Variants of a minibinder against exodeoxyribonuclease 7 small subunit

The target is the exodeoxyribonuclease 7 small subunit from Eubacterium.

Target sequence: MENKKNIEQNFNEVEKIIEAMQKEDVTLDESFKLYNQGLKIIKDCNQQIETIEKQIKIINEEAQQNV

Starting binder sequence: SMKRGGLILELKLLLVIFKNVKALGLPLSKELIEELIKELERIIEKVEKGEVSDEEVEEIERAVDRLYEKVINGEVTDEDIEELIKVLKKA

Every structure and every verdict on binding here comes from computation, not from experiment.

What does K12L/L24F do to the starting design, the first template? In binder helix 1, K12 grazes target I18 and L24 rests on target F32. The pair is predicted to impair binding severely, and the template stays. No reliable model of the complex emerges, so the loss of charge and the added ring cannot be judged separately.

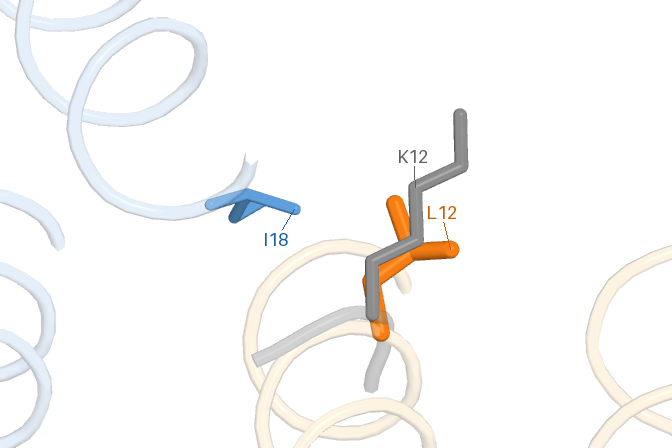
K12L beside target I18, with the old side chain gray, the new one orange and target residues blue. Throughout, dashed lines are the polar contacts of just the one model drawn; the discussion ignores those that don't recur across predictions.

Binder M2, at the start of helix 1, lies against target K4, I7 and I49. How does M2D fare? It is predicted to impair binding and is dropped. Its contacts are uncertain, but a short, charged aspartate is probably a poor partner for the target's isoleucines, even with a lysine nearby.

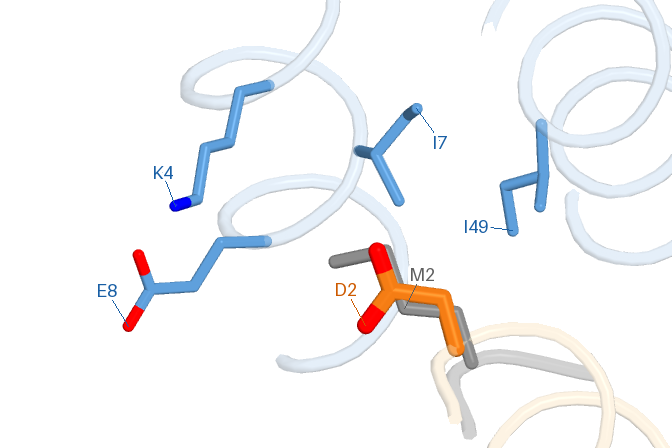
M2D with target K4, I7, E8 and I49.

What follows from I72L in binder helix 3, where isoleucine touches target Y35 and N36? Predicted binding is essentially unchanged, so the template keeps I72. The leucine only brushes target F32 and N36, and binder A23 loses contact with target L28, which suggests that a close fit here is not critical.

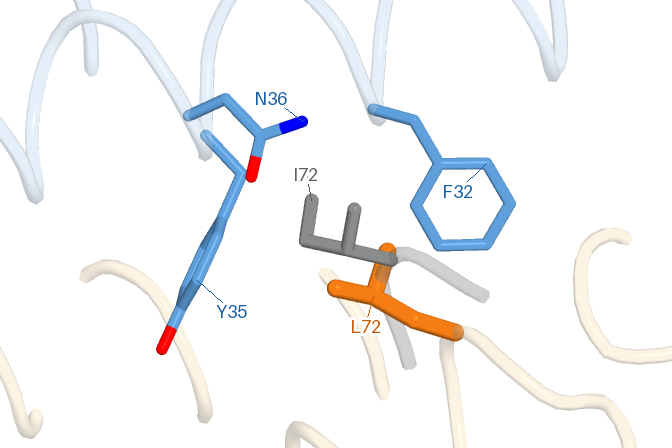
I72L with target F32, Y35 and N36.

How about K12F/I72L, replacing the lysine that skims target I18 and the isoleucine on target Y35 and N36? This trial is predicted to impair binding greatly, with no dependable bound structure, and is set aside. Because I72L alone is neutral, K12F is the likely cause. Both trials that make position 12 hydrophobic fare badly, although the lysine's light contact does not explain why.

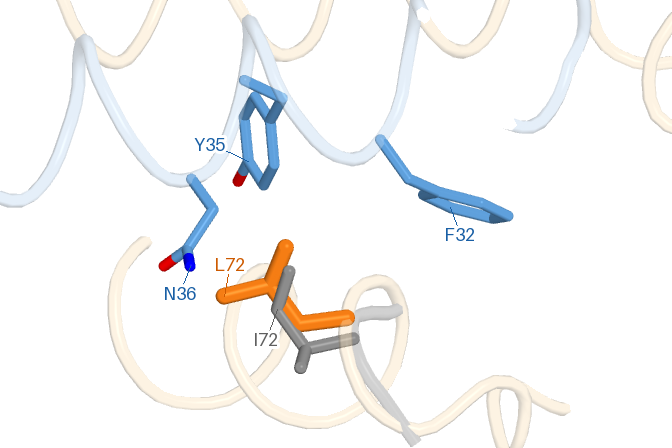
I72L laid onto the earlier design's pose, with target F32, Y35 and N36.

In binder helix 1, L9 sits among target F11, V14, E15 and I42, while A23 meets target L28. What does L9V/A23V bring? It is predicted to impair binding sharply and is not kept. The binder cannot be placed with confidence. Valine may be too short at 9 or too bulky at 23, and its branched side chain is generally less suited to a helix.

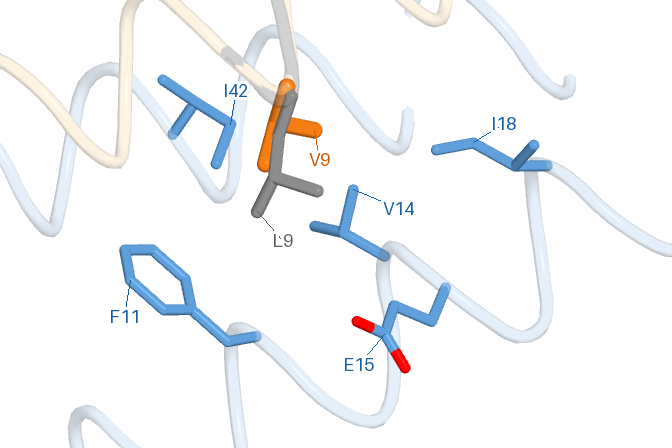
L9V with target F11, V14, E15, I18 and I42.

What is the effect of M2L/E61R, given that M2 touches target K4, I7 and I49, and E61, in helix 3, just reaches target N46? The pair is predicted to improve binding and becomes the template. L2 keeps the same partners, and R61 lightly touches target N46 and E50. Binder K3 now meets target E53, and binder E10 hydrogen-bonds to target N46, while binder L13 leaves target M21 and binder D65 loses its salt bridge to target K43. Arginine may suit the acidic E50 better than glutamate does, but neither mutation is tested alone.

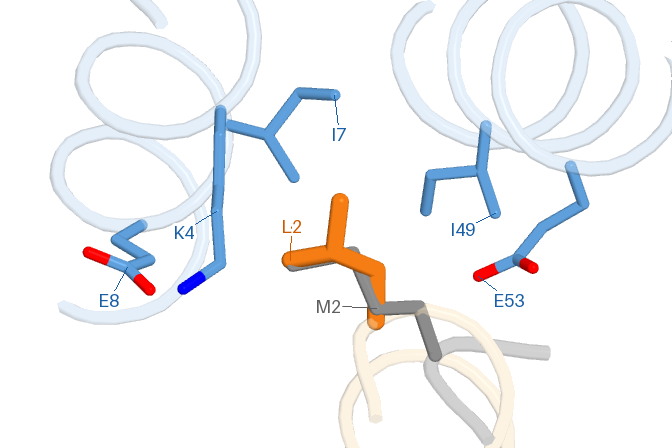
M2L with target K4, I7, E8, I49 and E53.

Binder E10, in helix 1, touches target I42 besides bonding to N46, and binder V71, in helix 3, leans on target Y35. Where does E10R/V71A lead? It is predicted to impair binding heavily, leaving the template as it is. With no trustworthy pose to inspect, the charge reversal and the reduced cover for Y35 are both plausible causes.

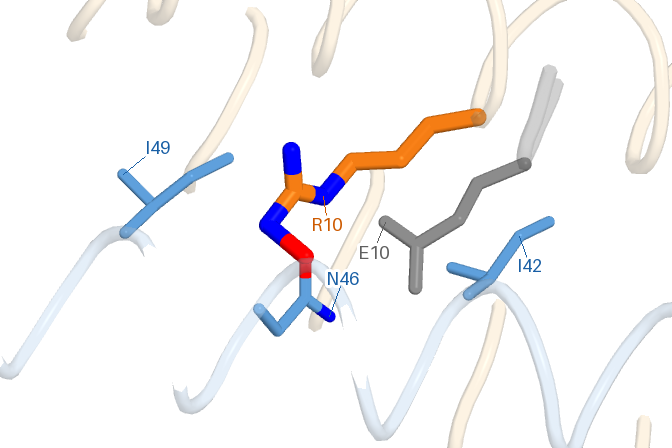
E10R with target I42, N46 and I49.

What does L9Q do on its own, at the leucine contacting target F11, V14 and E15? This mutation is predicted to impair binding severely and is discarded. The complex is too uncertain to read, but a polar amide probably cannot replace leucine against the nonpolar F11 and V14.

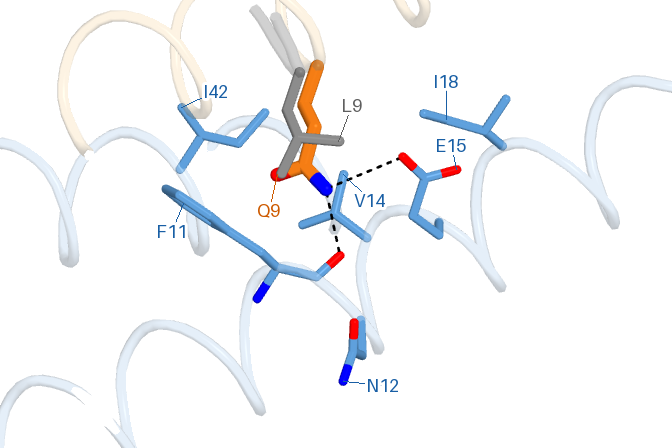
L9Q with target F11, N12, V14, E15, I18 and I42.

How does L2Y compare with the template, whose leucine lies on target K4, I7 and I49? Binding is predicted to stay about level, and L2 remains. Tyrosine keeps those contacts and adds packing and a hydrogen bond with target E8. A bond at the edge of an interface may gain little, since water can satisfy the same groups.

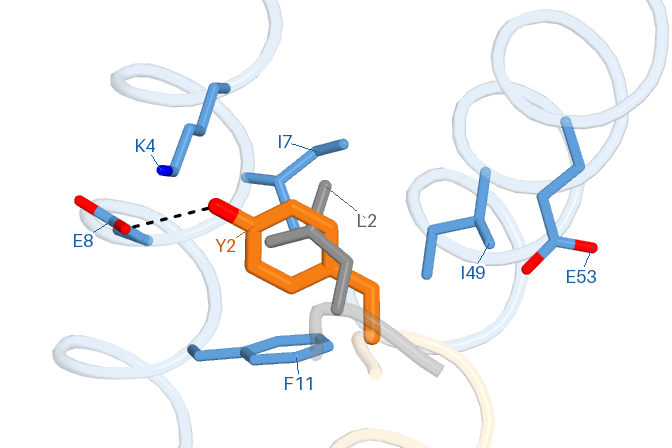
L2Y with target K4, I7, E8, F11, I49 and E53.

Binder L13, in helix 1, nestles against target V14, I18, G38 and L39, and binder Y68, in helix 3, against target L39 and K43. What comes of L13Y/Y68H? The pair is predicted to impair binding greatly and is rejected. No clear binding arrangement is found. Tyrosine may overfill the space beside G38, though the histidine could also contribute.

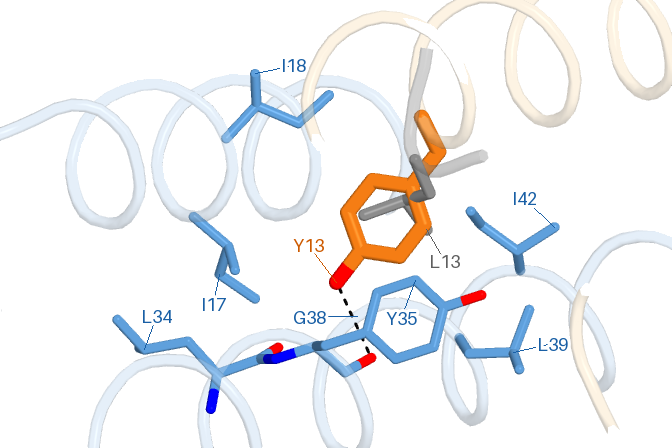
L13Y with target I17, I18, L34, Y35, G38, L39 and I42.

What happens with Y68S, which replaces the ring lying on target L39 and K43 with a small polar side chain? It is predicted to improve binding greatly and gives the new template. Serine still touches L39 and hydrogen-bonds to target Y35. Binder E10 gives up its bond to target N46, both it and binder D65 form salt bridges with target K43, and binder loop residue L26 reaches target L28. Removing the ring likely lets the helices settle together and frees K43 to pair with acids.

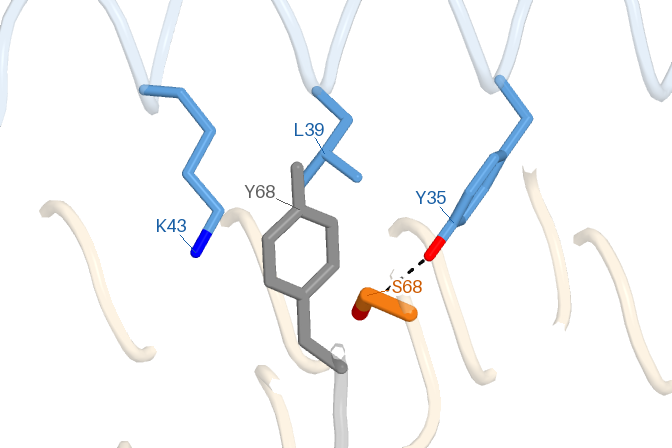
Y68S with target Y35, L39 and K43.

Binder V16, in helix 1, contacts target M21 and Q22, while S68 bonds to target Y35 and touches L39. How does V16L/S68R turn out? It is predicted to impair binding sharply, so the template stands. L16 adds target I18, but R68 lacks the bond to Y35, binder E10 loses its bridge to target K43, and binder L24 and L26 leave target L28. A long, positive side chain near K43 may be the trouble, although V16L cannot be cleared.

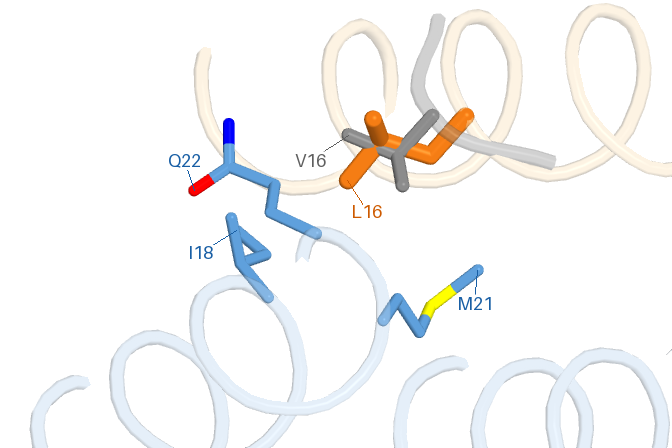
V16L with target I18, M21 and Q22.

What about L9I/D65M, where L9 touches target F11 and V14, and D65, in helix 3, pairs with target K43? Predicted binding hardly moves, and neither mutation is kept. I9 holds its partners and adds target E15 and I42. M65 lies against target L39 and K43, and the salt bridges from binder positions 10 and 65 disappear. Added nonpolar packing may offset the lost charge pairs.

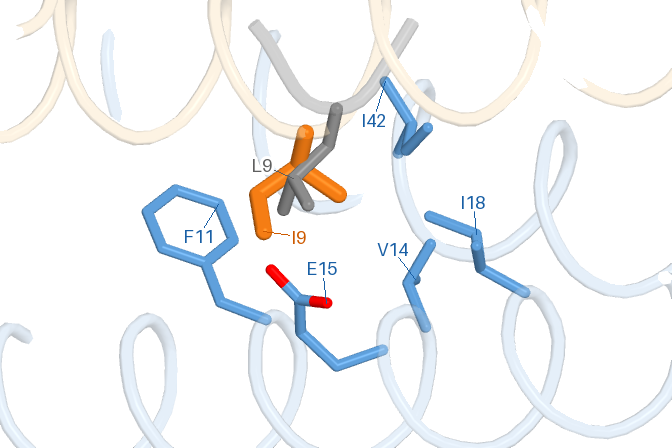
L9I with target F11, V14, E15, I18 and I42.

Binder I17, in helix 1, meets target M21, S31, F32 and Y35, and binder V71 shares F32 and Y35. What does I17H/V71I do? The prediction is for similar binding, with no change of template. Histidine loses M21 but keeps the other contacts and hydrogen-bonds to S31, while I71 covers the same rings as valine. The new bond may compensate for the lost packing.

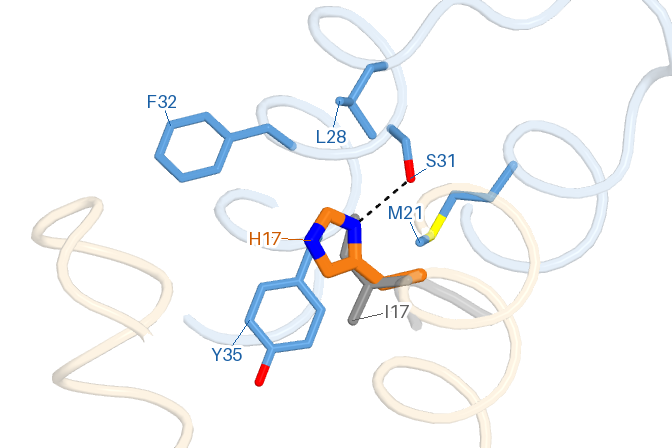
I17H with target M21, L28, S31, F32 and Y35.

What results from E10V/L13F, when E10 touches target L39 and bridges to K43, and L13 fits among target V14, I18, Y35 and G38? This trial is predicted to impair binding severely and is dropped. It yields no credible pose. An aromatic ring at 13 may again cause crowding, but the loss of the glutamate clouds that reading.

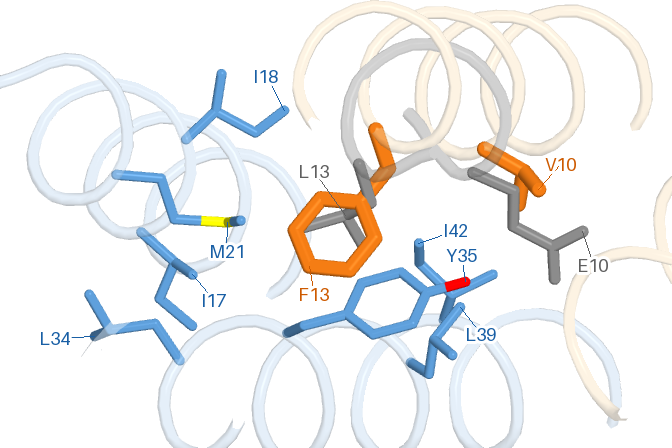
L13F and E10V with target I17, I18, M21, L34, Y35, L39 and I42.

How does V71M affect the design, lengthening the side chain on target F32 and Y35? Binding is predicted to be much the same, and valine stays. Methionine touches both rings, while binder E10 loses its bridge to target K43 and binder I72 slips off Y35. This site seems to have room for a longer nonpolar group.

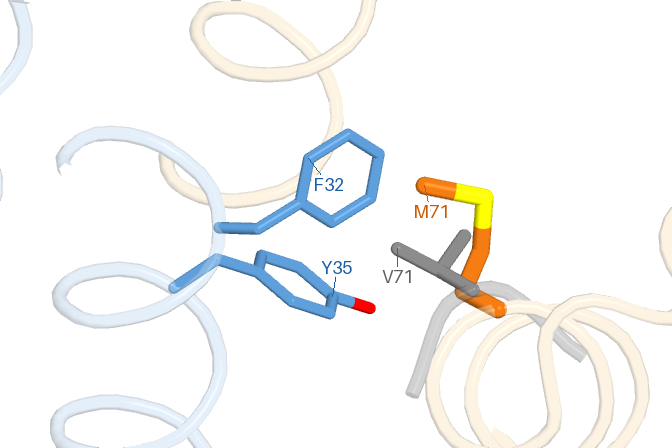
V71M with target F32 and Y35.

And V71I alone, at that same valine on target F32 and Y35? It leaves predicted binding about where it is and is not adopted. Isoleucine keeps both contacts, and binder I72 again parts from Y35. Extra bulk at 71 apparently just takes over some of its neighbor's role.

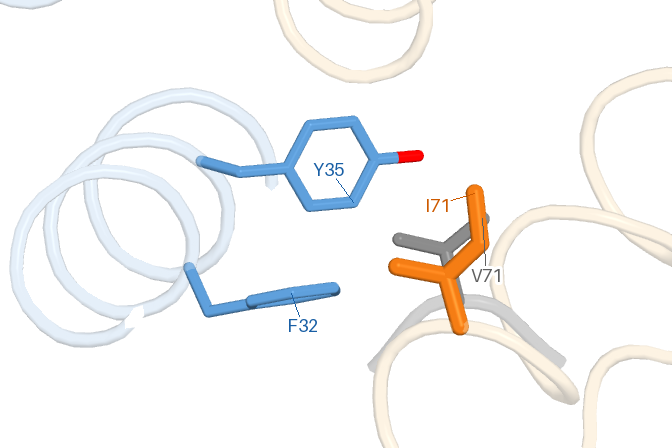
V71I with target F32 and Y35.

In binder helix 1, L2 rests on target I7 and I49, and G6 scarcely reaches target F11 and I42. What does L2M/G6A produce? It is predicted to improve binding and becomes the template. M2 adds target I52, and A6 sits against F11. Binder L13 gains target I42, and binder E69 replaces E10 in a salt bridge with target K43. Alanine may fill a small gap and steady the helix while methionine reaches farther, but their shares cannot be separated.

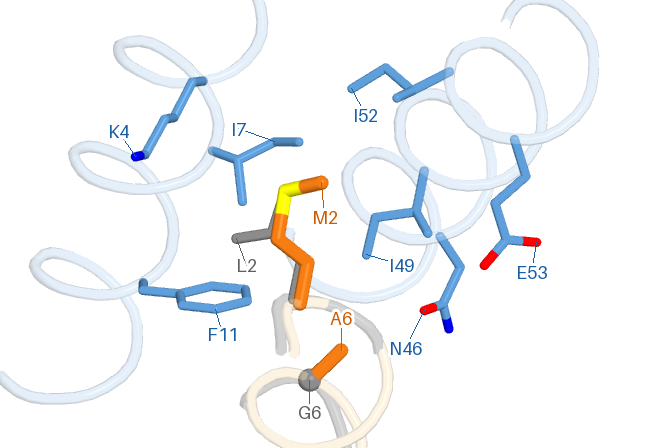
L2M and G6A with target K4, I7, F11, N46, I49, I52 and E53.

What does L13S do at the leucine now surrounded by target V14, I18, Y35, G38 and I42? It is predicted to impair binding, so leucine stays. Serine retains only Y35, binder M2 leaves target I52, and binder L26 leaves target L28. The small polar side chain probably leaves a hydrophobic hollow unfilled.

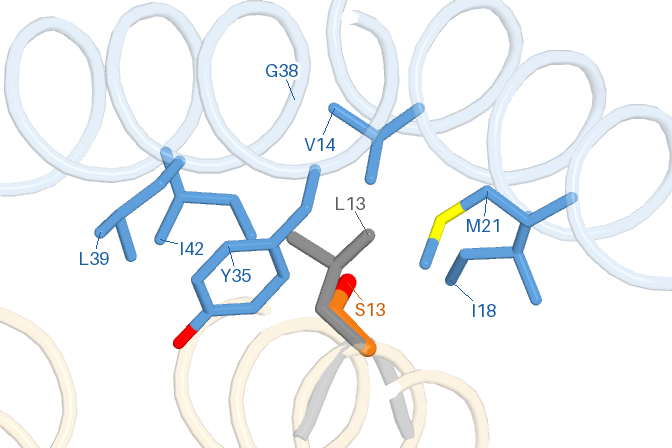
L13S with target V14, I18, M21, Y35, G38, L39 and I42.

The best design overall carries G6A/E61R/Y68S, with position 2 back at methionine, and is predicted to bind far better than the start.

Final binder sequence: SMKRGALILELKLLLVIFKNVKALGLPLSKELIEELIKELERIIEKVEKGEVSDEEVEEIRRAVDRLSEKVINGEVTDEDIEELIKVLKKA

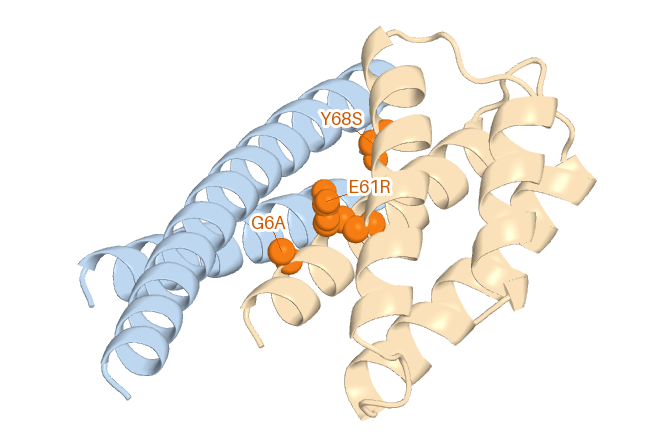
The final complex, with the target pale blue, the binder pale orange and side chains that differ from the start as orange spheres.

The predictions favor a binder whose helix 1 lays a mostly nonpolar face along the target's helices. Binder position 2 suits methionine, leucine or tyrosine against target I7 and I49. Alanine at 6 and leucine or isoleucine at 9 cover target F11, and leucine at 13 fills the space around target I18, Y35 and G38. Binder V16 and I17 continue this face toward target M21 and F32, with histidine tolerated at 17.

In helix 3, the clearest predicted preference is for serine at 68, small and able to hydrogen-bond to target Y35. Valine, isoleucine or methionine serves at 71 against target F32 and Y35. The best design also has an acid near target K43, though individual salt bridges appear dispensable, and arginine at 61.

The predictions argue against aspartate at binder position 2, glutamine at 9 and serine at 13. On the less certain evidence of paired mutations, they also disfavor hydrophobic replacements for K12, aromatic rings at 13, arginine or valine at 10, and arginine at 68.